A Nanobody on a Helical Face of a TfoX/Sxy Family Protein

The target is a TfoX/Sxy family protein from Actinomycetota, possibly one domain of a longer chain, and the binder is a nanobody of 114 residues. No laboratory measurements were used: the structures and the effects on binding described here are all computational predictions. Residues are numbered sequentially along each chain as shown.

Target sequence: MAYDEKLADRVREELGARKNIDEIKMFGGLCFTLNGNMACGVRKDGLLVRVAVDEFEQLLKQPGAHTMDMMAGRTPKGFIVVDGASVSTKPTLKKWVARGVAMAAAMPPKAKGKAKVKKKK
Starting nanobody: DVQLQESGGGLVQAGGSLRLSCAASGSISSFYVVGWWRQAPGKEREFVARIFKSGTIRLADSVKGRFTISIDSAENTLALQMNRLKPEDTAVYYCFAAGSNSYWGQGTQVTVSS

Predicted starting complex, target first:
Amino acid sequence: MAYDEKLADRVREELGARKNIDEIKMFGGLCFTLNGNMACGVRKDGLLVRVAVDEFEQLLKQPGAHTMDMMAGRTPKGFIVVDGASVSTKPTLKKWVARGVAMAAAMPPKAKGKAKVKKKK
Amino acid sequence: DVQLQESGGGLVQAGGSLRLSCAASGSISSFYVVGWWRQAPGKEREFVARIFKSGTIRLADSVKGRFTISIDSAENTLALQMNRLKPEDTAVYYCFAAGSNSYWGQGTQVTVSS
Repeated sequence: MAYDEKLADRVREELGARKNIDEIKMFGGLCFTLNGNMACGVRKDGLLVRVAVDEFEQLLKQPGAHTMDMMAGRTPKGFIVVDGASVSTKPTLKKWVARGVAMAAAMPPKAKGKAKVKKKK
Repeated sequence: DVQLQESGGGLVQAGGSLRLSCAASGSISSFYVVGWWRQAPGKEREFVARIFKSGTIRLADSVKGRFTISIDSAENTLALQMNRLKPEDTAVYYCFAAGSNSYWGQGTQVTVSS
């Protein structure tokens, strides 16, 4: 797995002792979920952040922000990548992490790992 | 920790108006996003309206033109003005505020009768 381990540690510090935070390794990165919903992630190219579609264009104007490139050239409007240099300070990292956490917190909780136990309703 | 308390719910006739208020124990303008969600019996909680710290406002399509969301900085409250209410608007309305941490209110019942 090729991701910025130091940035991942800094994200862990920003998330602190919040309940229901989990880490999931994915191709090329580390994903932080809140109640099973992705809030942010650490990739080789920087910090991946869940954003509101209604804020997408405005947030792209922030320093170091760019679109998340997907297979077949798709650009999801629910995520932004911020280069590592643009989140090098604690206040800038905190601001971006908080945006992702806030969006995940508004989502319905997801069941974690359905293969073992399935909760009724 | 911040506590959110909704008020202003109640019974109202179809076509009427109601104003919900959400008081916060901390500064409401400091959150990245604040808003209203609702839950009708037997349905999942659904988005109604939100304001971002940037000033961006979004309303659900089902309430556009009828509902207005605003922040009263002097009272430190989030408001939802609901006009031309329909029976379909009957639900428990929840205040939501989030930034580094997230908070939900206890909810206030809105019932719209014919």

In the starting model the nanobody sat mainly on helical parts of the target. Two kinds of surface lay side by side there. One was acidic and polar, with D54, E55 and Q58; the other was largely nonpolar, with V97, A98, V101, A102, M103, A105 and A106. R18, in a loop, marked one edge.

The nanobody's second loop, CDR2, covered the acidic part. R50 and R58 formed salt bridges with D54, S54 and T56 hydrogen-bonded to E55 and Q58, and F52 lay against A52, D54, E55 and M103. In CDR1, Y32 hydrogen-bonded to E55 and V33 met M103. In CDR3, F96 rested on A105 and A106, A98 on A102, and the backbone of S100 hydrogen-bonded to R18. Framework residue W37 touched A106. Each variant below was compared with the reference, meaning the running best design, which at first was this one.

The first variant carried two mutations, V to L at position 33 in CDR1 and R to K at position 58 in CDR2. V33 had been in contact with M103 of the target, and R58 had paired with D54. Together the changes were predicted to be strongly beneficial, and both were carried into the reference. L33 now made light contact with A102, M103 and A106, while K58 stayed against D54 without a modelled salt bridge. The longer nonpolar side chain may suit this nonpolar patch, but the pair was tested together, so neither mutation can be credited alone.

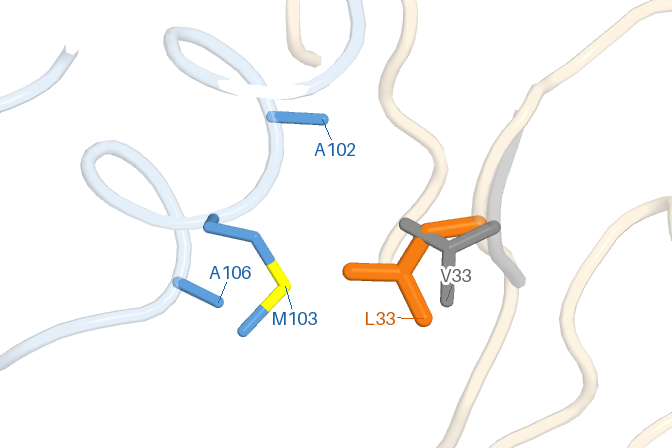
V to L at position 33 of the nanobody, near target residues A102, M103 and A106, with the old side chain in gray, the new one in orange and the target in blue. The close-ups each come from a single predicted structure, whose polar contacts are dashed; a bond that most other predictions lack is treated as absent in the text.

Next came S to W at position 54 in CDR2 with S to Y at position 100 in CDR3. S54 had hydrogen-bonded to E55 and Q58; S100 had reached K94 and, through its backbone, R18. This variant was predicted to bind far more weakly, and the reference was unchanged. The model gave no dependable placement for either new residue. Both replacements are much bulkier than serine, and the lack of room for one or both is a plausible cause.

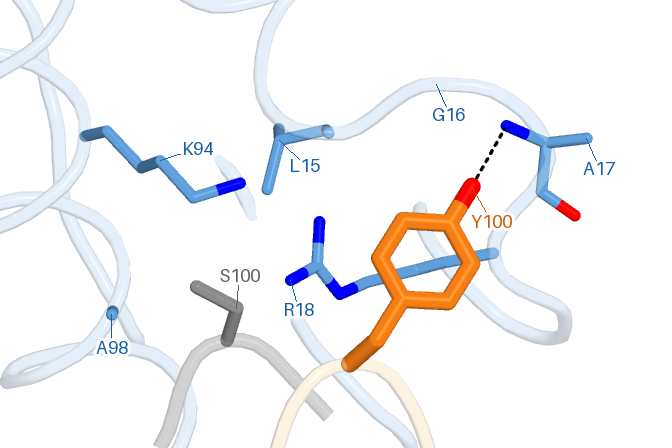
S to Y at position 100 of the nanobody, shown with target residues L15, G16, A17, R18, K94 and A98.

Y to N at position 32 tested the CDR1 tyrosine that hydrogen-bonded to E55 and lay along R99 of the target. Predicted affinity was much lower, so Y32 was retained. N32 could not be placed reliably. Asparagine is polar but has no aromatic ring, which suggests that the ring's broad surface matters here as well as the hydrogen bond.

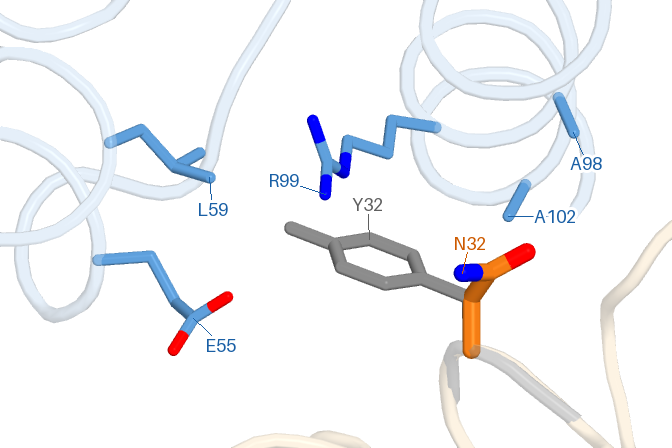
Y to N at position 32, laid onto the earlier design's pose, with target residues E55, L59, A98, R99 and A102.

At position 96, at the start of CDR3, F was changed to Y. F96 had rested on A105 and A106, two small nonpolar residues. The mutation, which adds a single hydroxyl group, was predicted to be strongly deleterious and was not kept. No trustworthy position emerged for Y96. The likely reason is that the added polar group finds no good partner against the alanines.

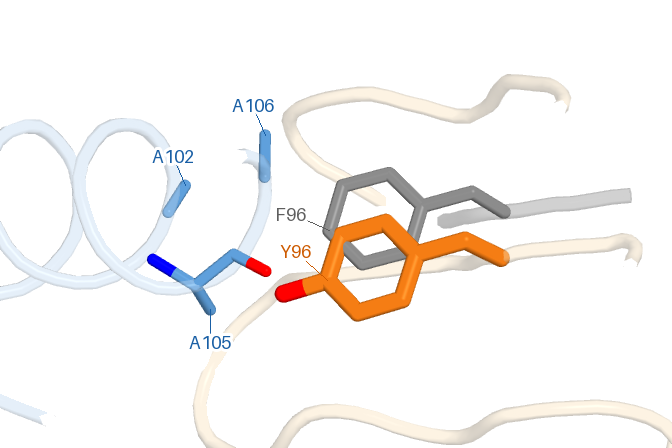
F to Y at position 96, beside target residues A102, A105 and A106.

The following variant returned to position 100, this time with S to I alone. In the reference, S100 hydrogen-bonded to K94, and its backbone did so to R18. The change was expected to enhance affinity, and I100 joined the reference. The backbone bond to R18 remained, while the new side chain covered K94, V97 and A98; S102 also gained a hydrogen bond to R18. Exchanging a small polar group for a nonpolar one probably paid off through contact with V97 and A98.

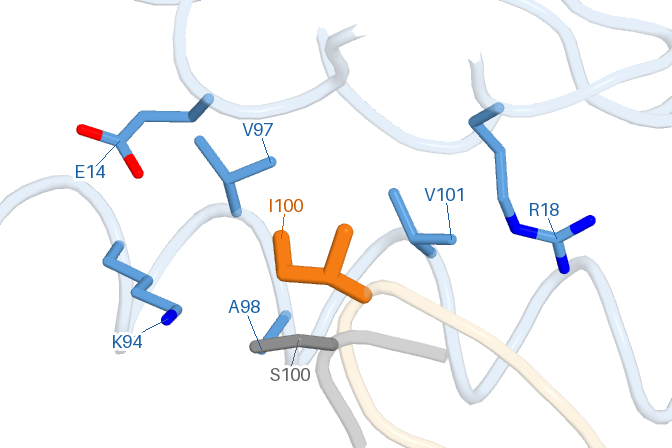
S to I at position 100, with target residues E14, R18, K94, V97, A98 and V101.

I to G at the same position then removed that side chain altogether. The variant was predicted to bind much more weakly than the reference, which kept I100. G100 still made the backbone hydrogen bond to R18, but contact with K94, V97 and A98 was gone, and so was the bond from S102 to R18. The backbone bond alone was evidently not enough in the model; the lost nonpolar surface is the probable cost, perhaps along with glycine's added flexibility.

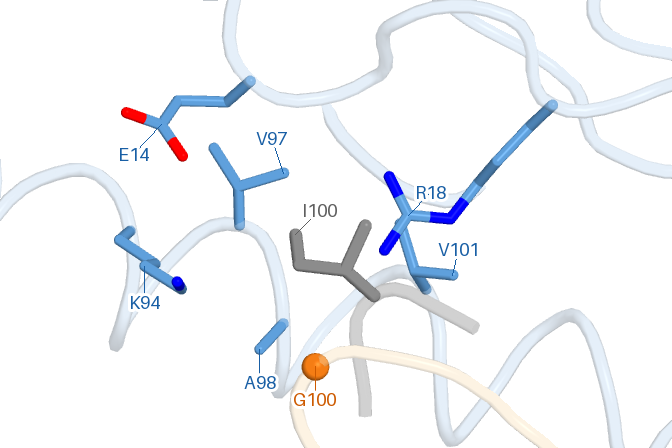
I to G at position 100, with target residues E14, R18, K94, V97, A98 and V101.

Another double variant combined S to H at position 54 with S to Q at position 102, near the end of CDR3. S54 had bonded to E55 and Q58, and S102 to R18. The pair was predicted to be deleterious, and neither change was adopted. H54 kept only a slight contact with Q58, whereas Q102 held its bond to R18 and added contact with A105. The lost hydrogen bonds at position 54 offer a likely explanation, though the two effects were not separated.

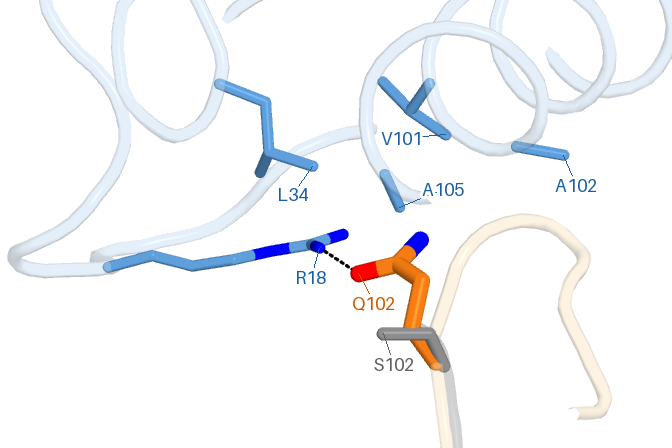
S to Q at position 102, with target residues R18, L34, V101, A102 and A105.

L to F at position 33 enlarged the CDR1 side chain that touched A102. Its predicted affinity was far lower, and L33 stayed. F33 actually met more of the target, reaching A102, M103 and A106. Elsewhere, however, F52 lost M103 and S102 lost its hydrogen bond to R18. The larger ring may have displaced its neighbors, making a local gain at a wider cost.

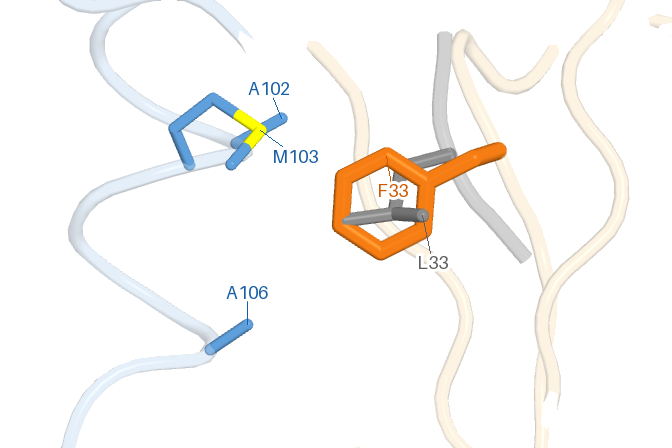
L to F at position 33, with target residues A102, M103 and A106.

K to D at position 58 reversed the charge of a CDR2 residue lying against D54. This mutation was predicted to be strongly deleterious, leaving K58 in the reference. D58 had no reliable modelled position. Two acidic side chains facing each other would be expected to repel.

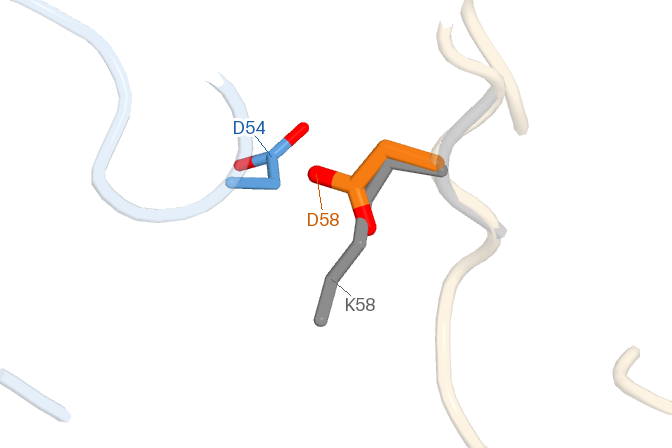
K to D at position 58, laid onto the earlier design's pose, with target residue D54.

T to S at position 56 was joined with S to E at position 102. T56 had covered D54 and E55 and hydrogen-bonded to E55, and S102 had bonded to R18. Together they were expected to reduce affinity, and the reference stood. S56 bonded to D54 instead, and E102 lay against A105 rather than holding R18, although their charges are opposite; the neighboring N101 took up a bond to R18. The reduced contact at position 56 may have contributed, but the blame cannot be divided.

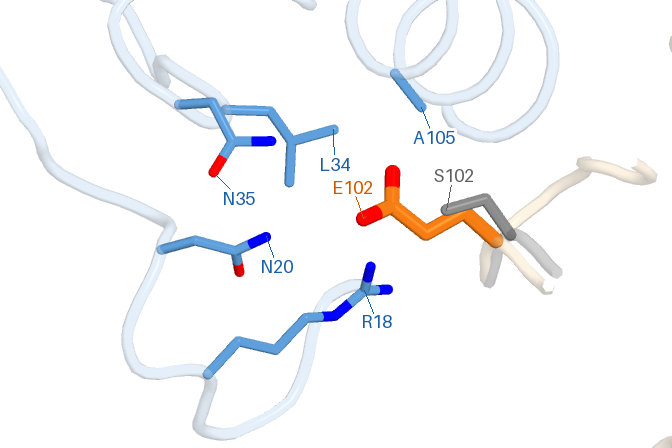
S to E at position 102, with target residues R18, N20, L34, N35 and A105.

S to D at position 54 was tried by itself, replacing the serine that bonded to E55 and Q58. The variant was predicted to bind far more weakly, and S54 remained. D54 of the nanobody could not be positioned with confidence. Repulsion between the new acid and E55 of the target is the simplest reading.

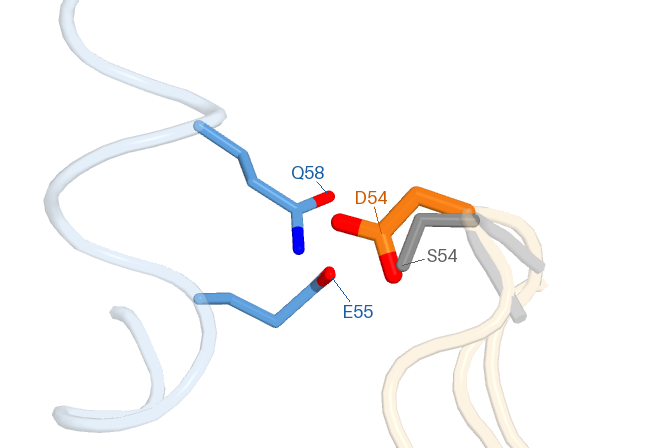
S to D at position 54, laid onto the earlier design's pose, with target residues E55 and Q58.

With T to Y at position 56, a compact CDR2 residue that touched D54 and E55 and bonded to E55 became a large aromatic one. A much lower affinity was predicted, and T56 was retained. Y56 still lay on D54 but no longer engaged E55, and F52 lost M103. Size is the probable problem, as the bulky ring seems to have cost more contacts than it made.

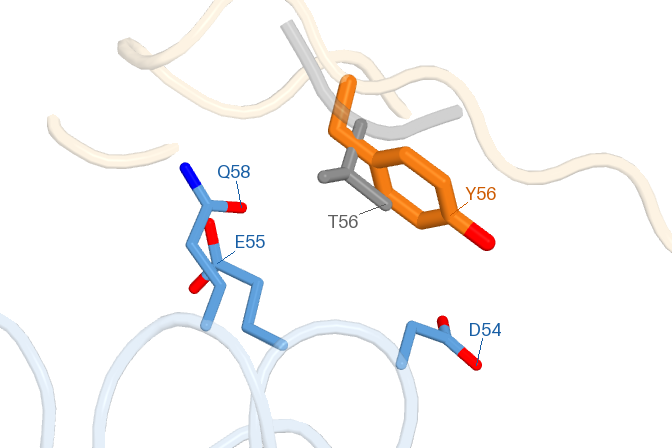
T to Y at position 56, with target residues D54, E55 and Q58.

F to H at position 52 altered the CDR2 side chain that lay across A52, E55 and M103. It was predicted to be strongly deleterious and was set aside. H52 had no convincing placement. Histidine is more polar than phenylalanine, a likely handicap beside A52 and M103.

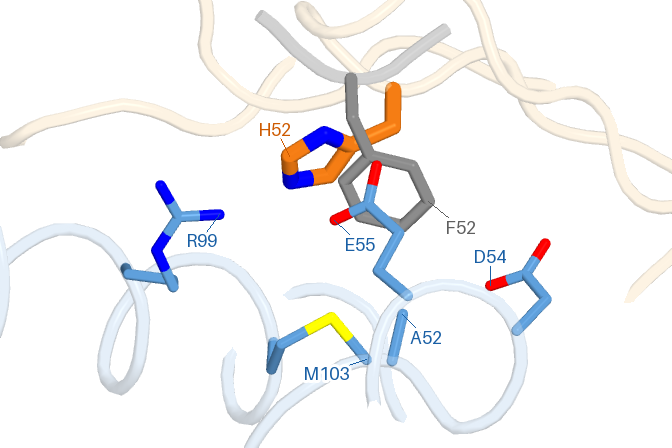
F to H at position 52, with target residues A52, D54, E55, R99 and M103.

The same phenylalanine was then changed from F to L, which keeps a nonpolar side chain but removes the ring. Predicted affinity was higher, and L52 entered the reference. The contacts do not readily explain this: L52 touched only E55, and L33, K58 and I100 each lost a contact, to A102, D54 and K94 respectively. The one gain was Y32 reaching M103, perhaps because the smaller leucine left it space.

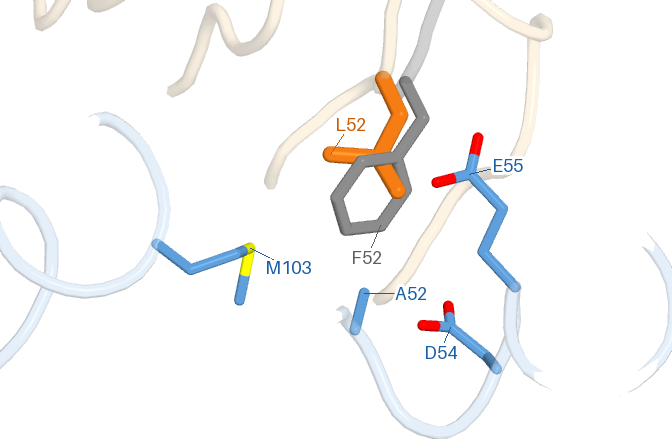
F to L at position 52, with target residues A52, D54, E55 and M103.

L to P at position 33 was paired with G to R at position 99 in CDR3. L33 had lightly touched A102, M103 and A106, and G99 had come close to A98, V101 and A102. The combination was predicted to bind far more weakly and was dropped. Neither residue was placed reliably. Proline's rigidity, or a large charged side chain among small nonpolar ones, could be responsible; the variant cannot say which.

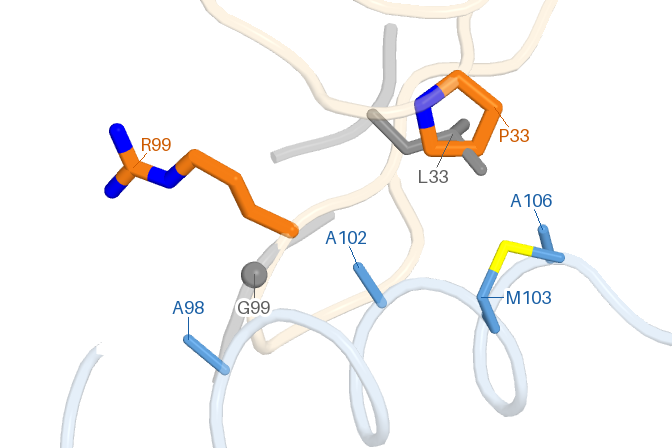
G to R at position 99 and L to P at position 33, with target residues A98, A102, M103 and A106.

R to I at position 50, at the start of CDR2, came with F to W at position 96. R50 had formed a salt bridge with D54, and F96 had rested on A105 and A106. A large loss of affinity was predicted, and both original residues stayed. The new side chains had no dependable pose. Isoleucine cannot replace the charge pairing with D54, and tryptophan may be too large for its site, but the shares are unknown.

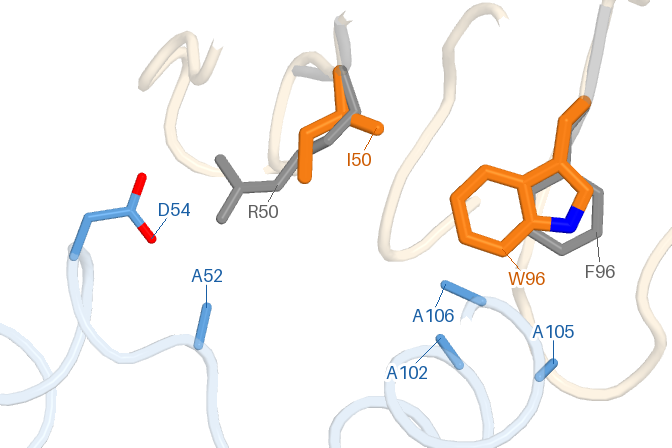
F to W at position 96 and R to I at position 50, laid onto the earlier design's pose, with target residues A52, D54, A102, A105 and A106.

K to R at position 58 was tested with G to L at position 99. K58 by then had only a marginal contact with D54, and G99 lay close to A98, V101 and A102. The variant was predicted to be neutral, so the reference was left as it was. R58 remained just as marginal, and L99 settled against A98. Swapping one basic residue for another changed little in the contacts, and the nonpolar addition brought no visible benefit.

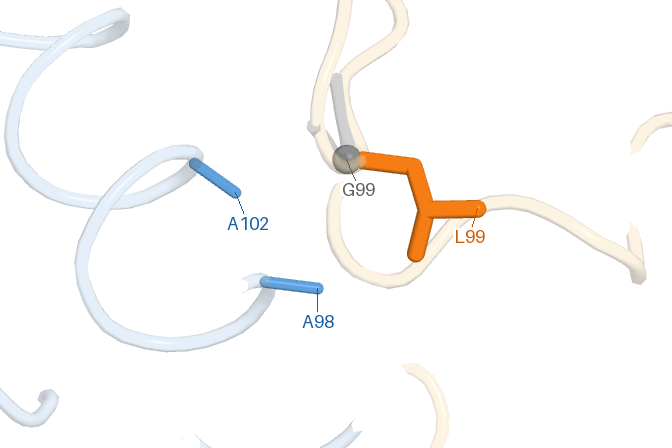
G to L at position 99, with target residues A98 and A102.

The last variant changed S to R at position 102, where serine had hydrogen-bonded to R18. It was predicted to be strongly deleterious and was not carried forward. R102 lay against A105 and its bond to R18 was gone, though I100 now touched R18. Placing a second positive charge near R18 probably added repulsion to the lost bond.

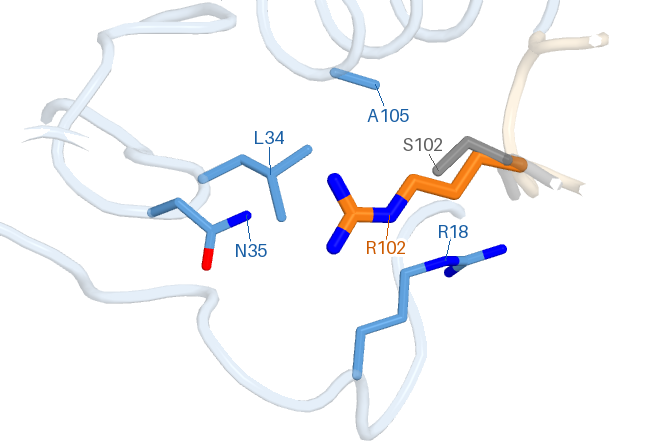
S to R at position 102, with target residues R18, L34, N35 and A105.

The best design overall was therefore the one that combined L33, L52, K58 and I100. It was predicted to bind much more tightly than the starting nanobody.

Final nanobody: DVQLQESGGGLVQAGGSLRLSCAASGSISSFYLVGWWRQAPGKEREFVARILKSGTIKLADSVKGRFTISIDSAENTLALQMNRLKPEDTAVYYCFAAGINSYWGQGTQVTVSS

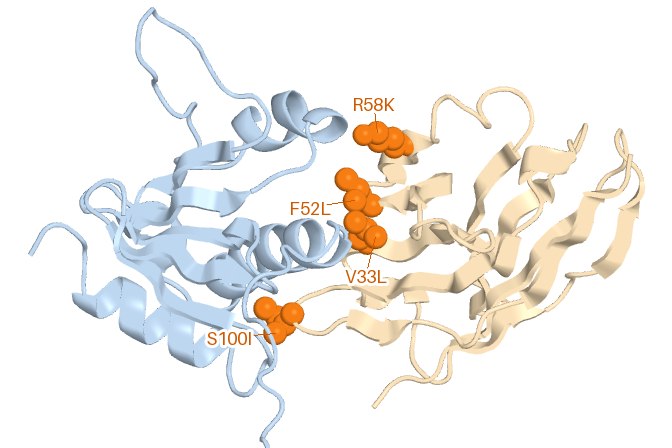
The whole final complex, with the target in pale blue, the nanobody in pale orange and the side chains that differ from the start as orange spheres.

The predictions favor a binder that treats the target's two surfaces differently. Against D54 and E55, they favor a basic residue at position 50, paired with D54, and small hydroxyl side chains at 54 and 56. Acid at 54 or 58 was strongly disfavored, as was a large ring at 56. At 58, lysine and arginine looked interchangeable, though they were never compared in isolation.

Against the nonpolar helix, the predictions favor phenylalanine at 96, without an added hydroxyl, and a nonpolar, branched side chain at 100, where isoleucine surpassed both serine and glycine. Leucine served at 33 and 52; phenylalanine was worse at both, much more so at 33. Y32 links the two surfaces, touching E55, R99, A102 and M103, and its aromatic ring appears worth keeping. At the R18 edge, serine at 102 was preferred: arginine was clearly unfavorable, while glutamine and glutamate were seen only in weaker pairs.

More contact was not always better. F33 touched more of the target and fared far worse, while L52 touched less and fared better. What the predictions favor here is a set of side chains that fit together, with charge, size and polarity matched to each part of the surface.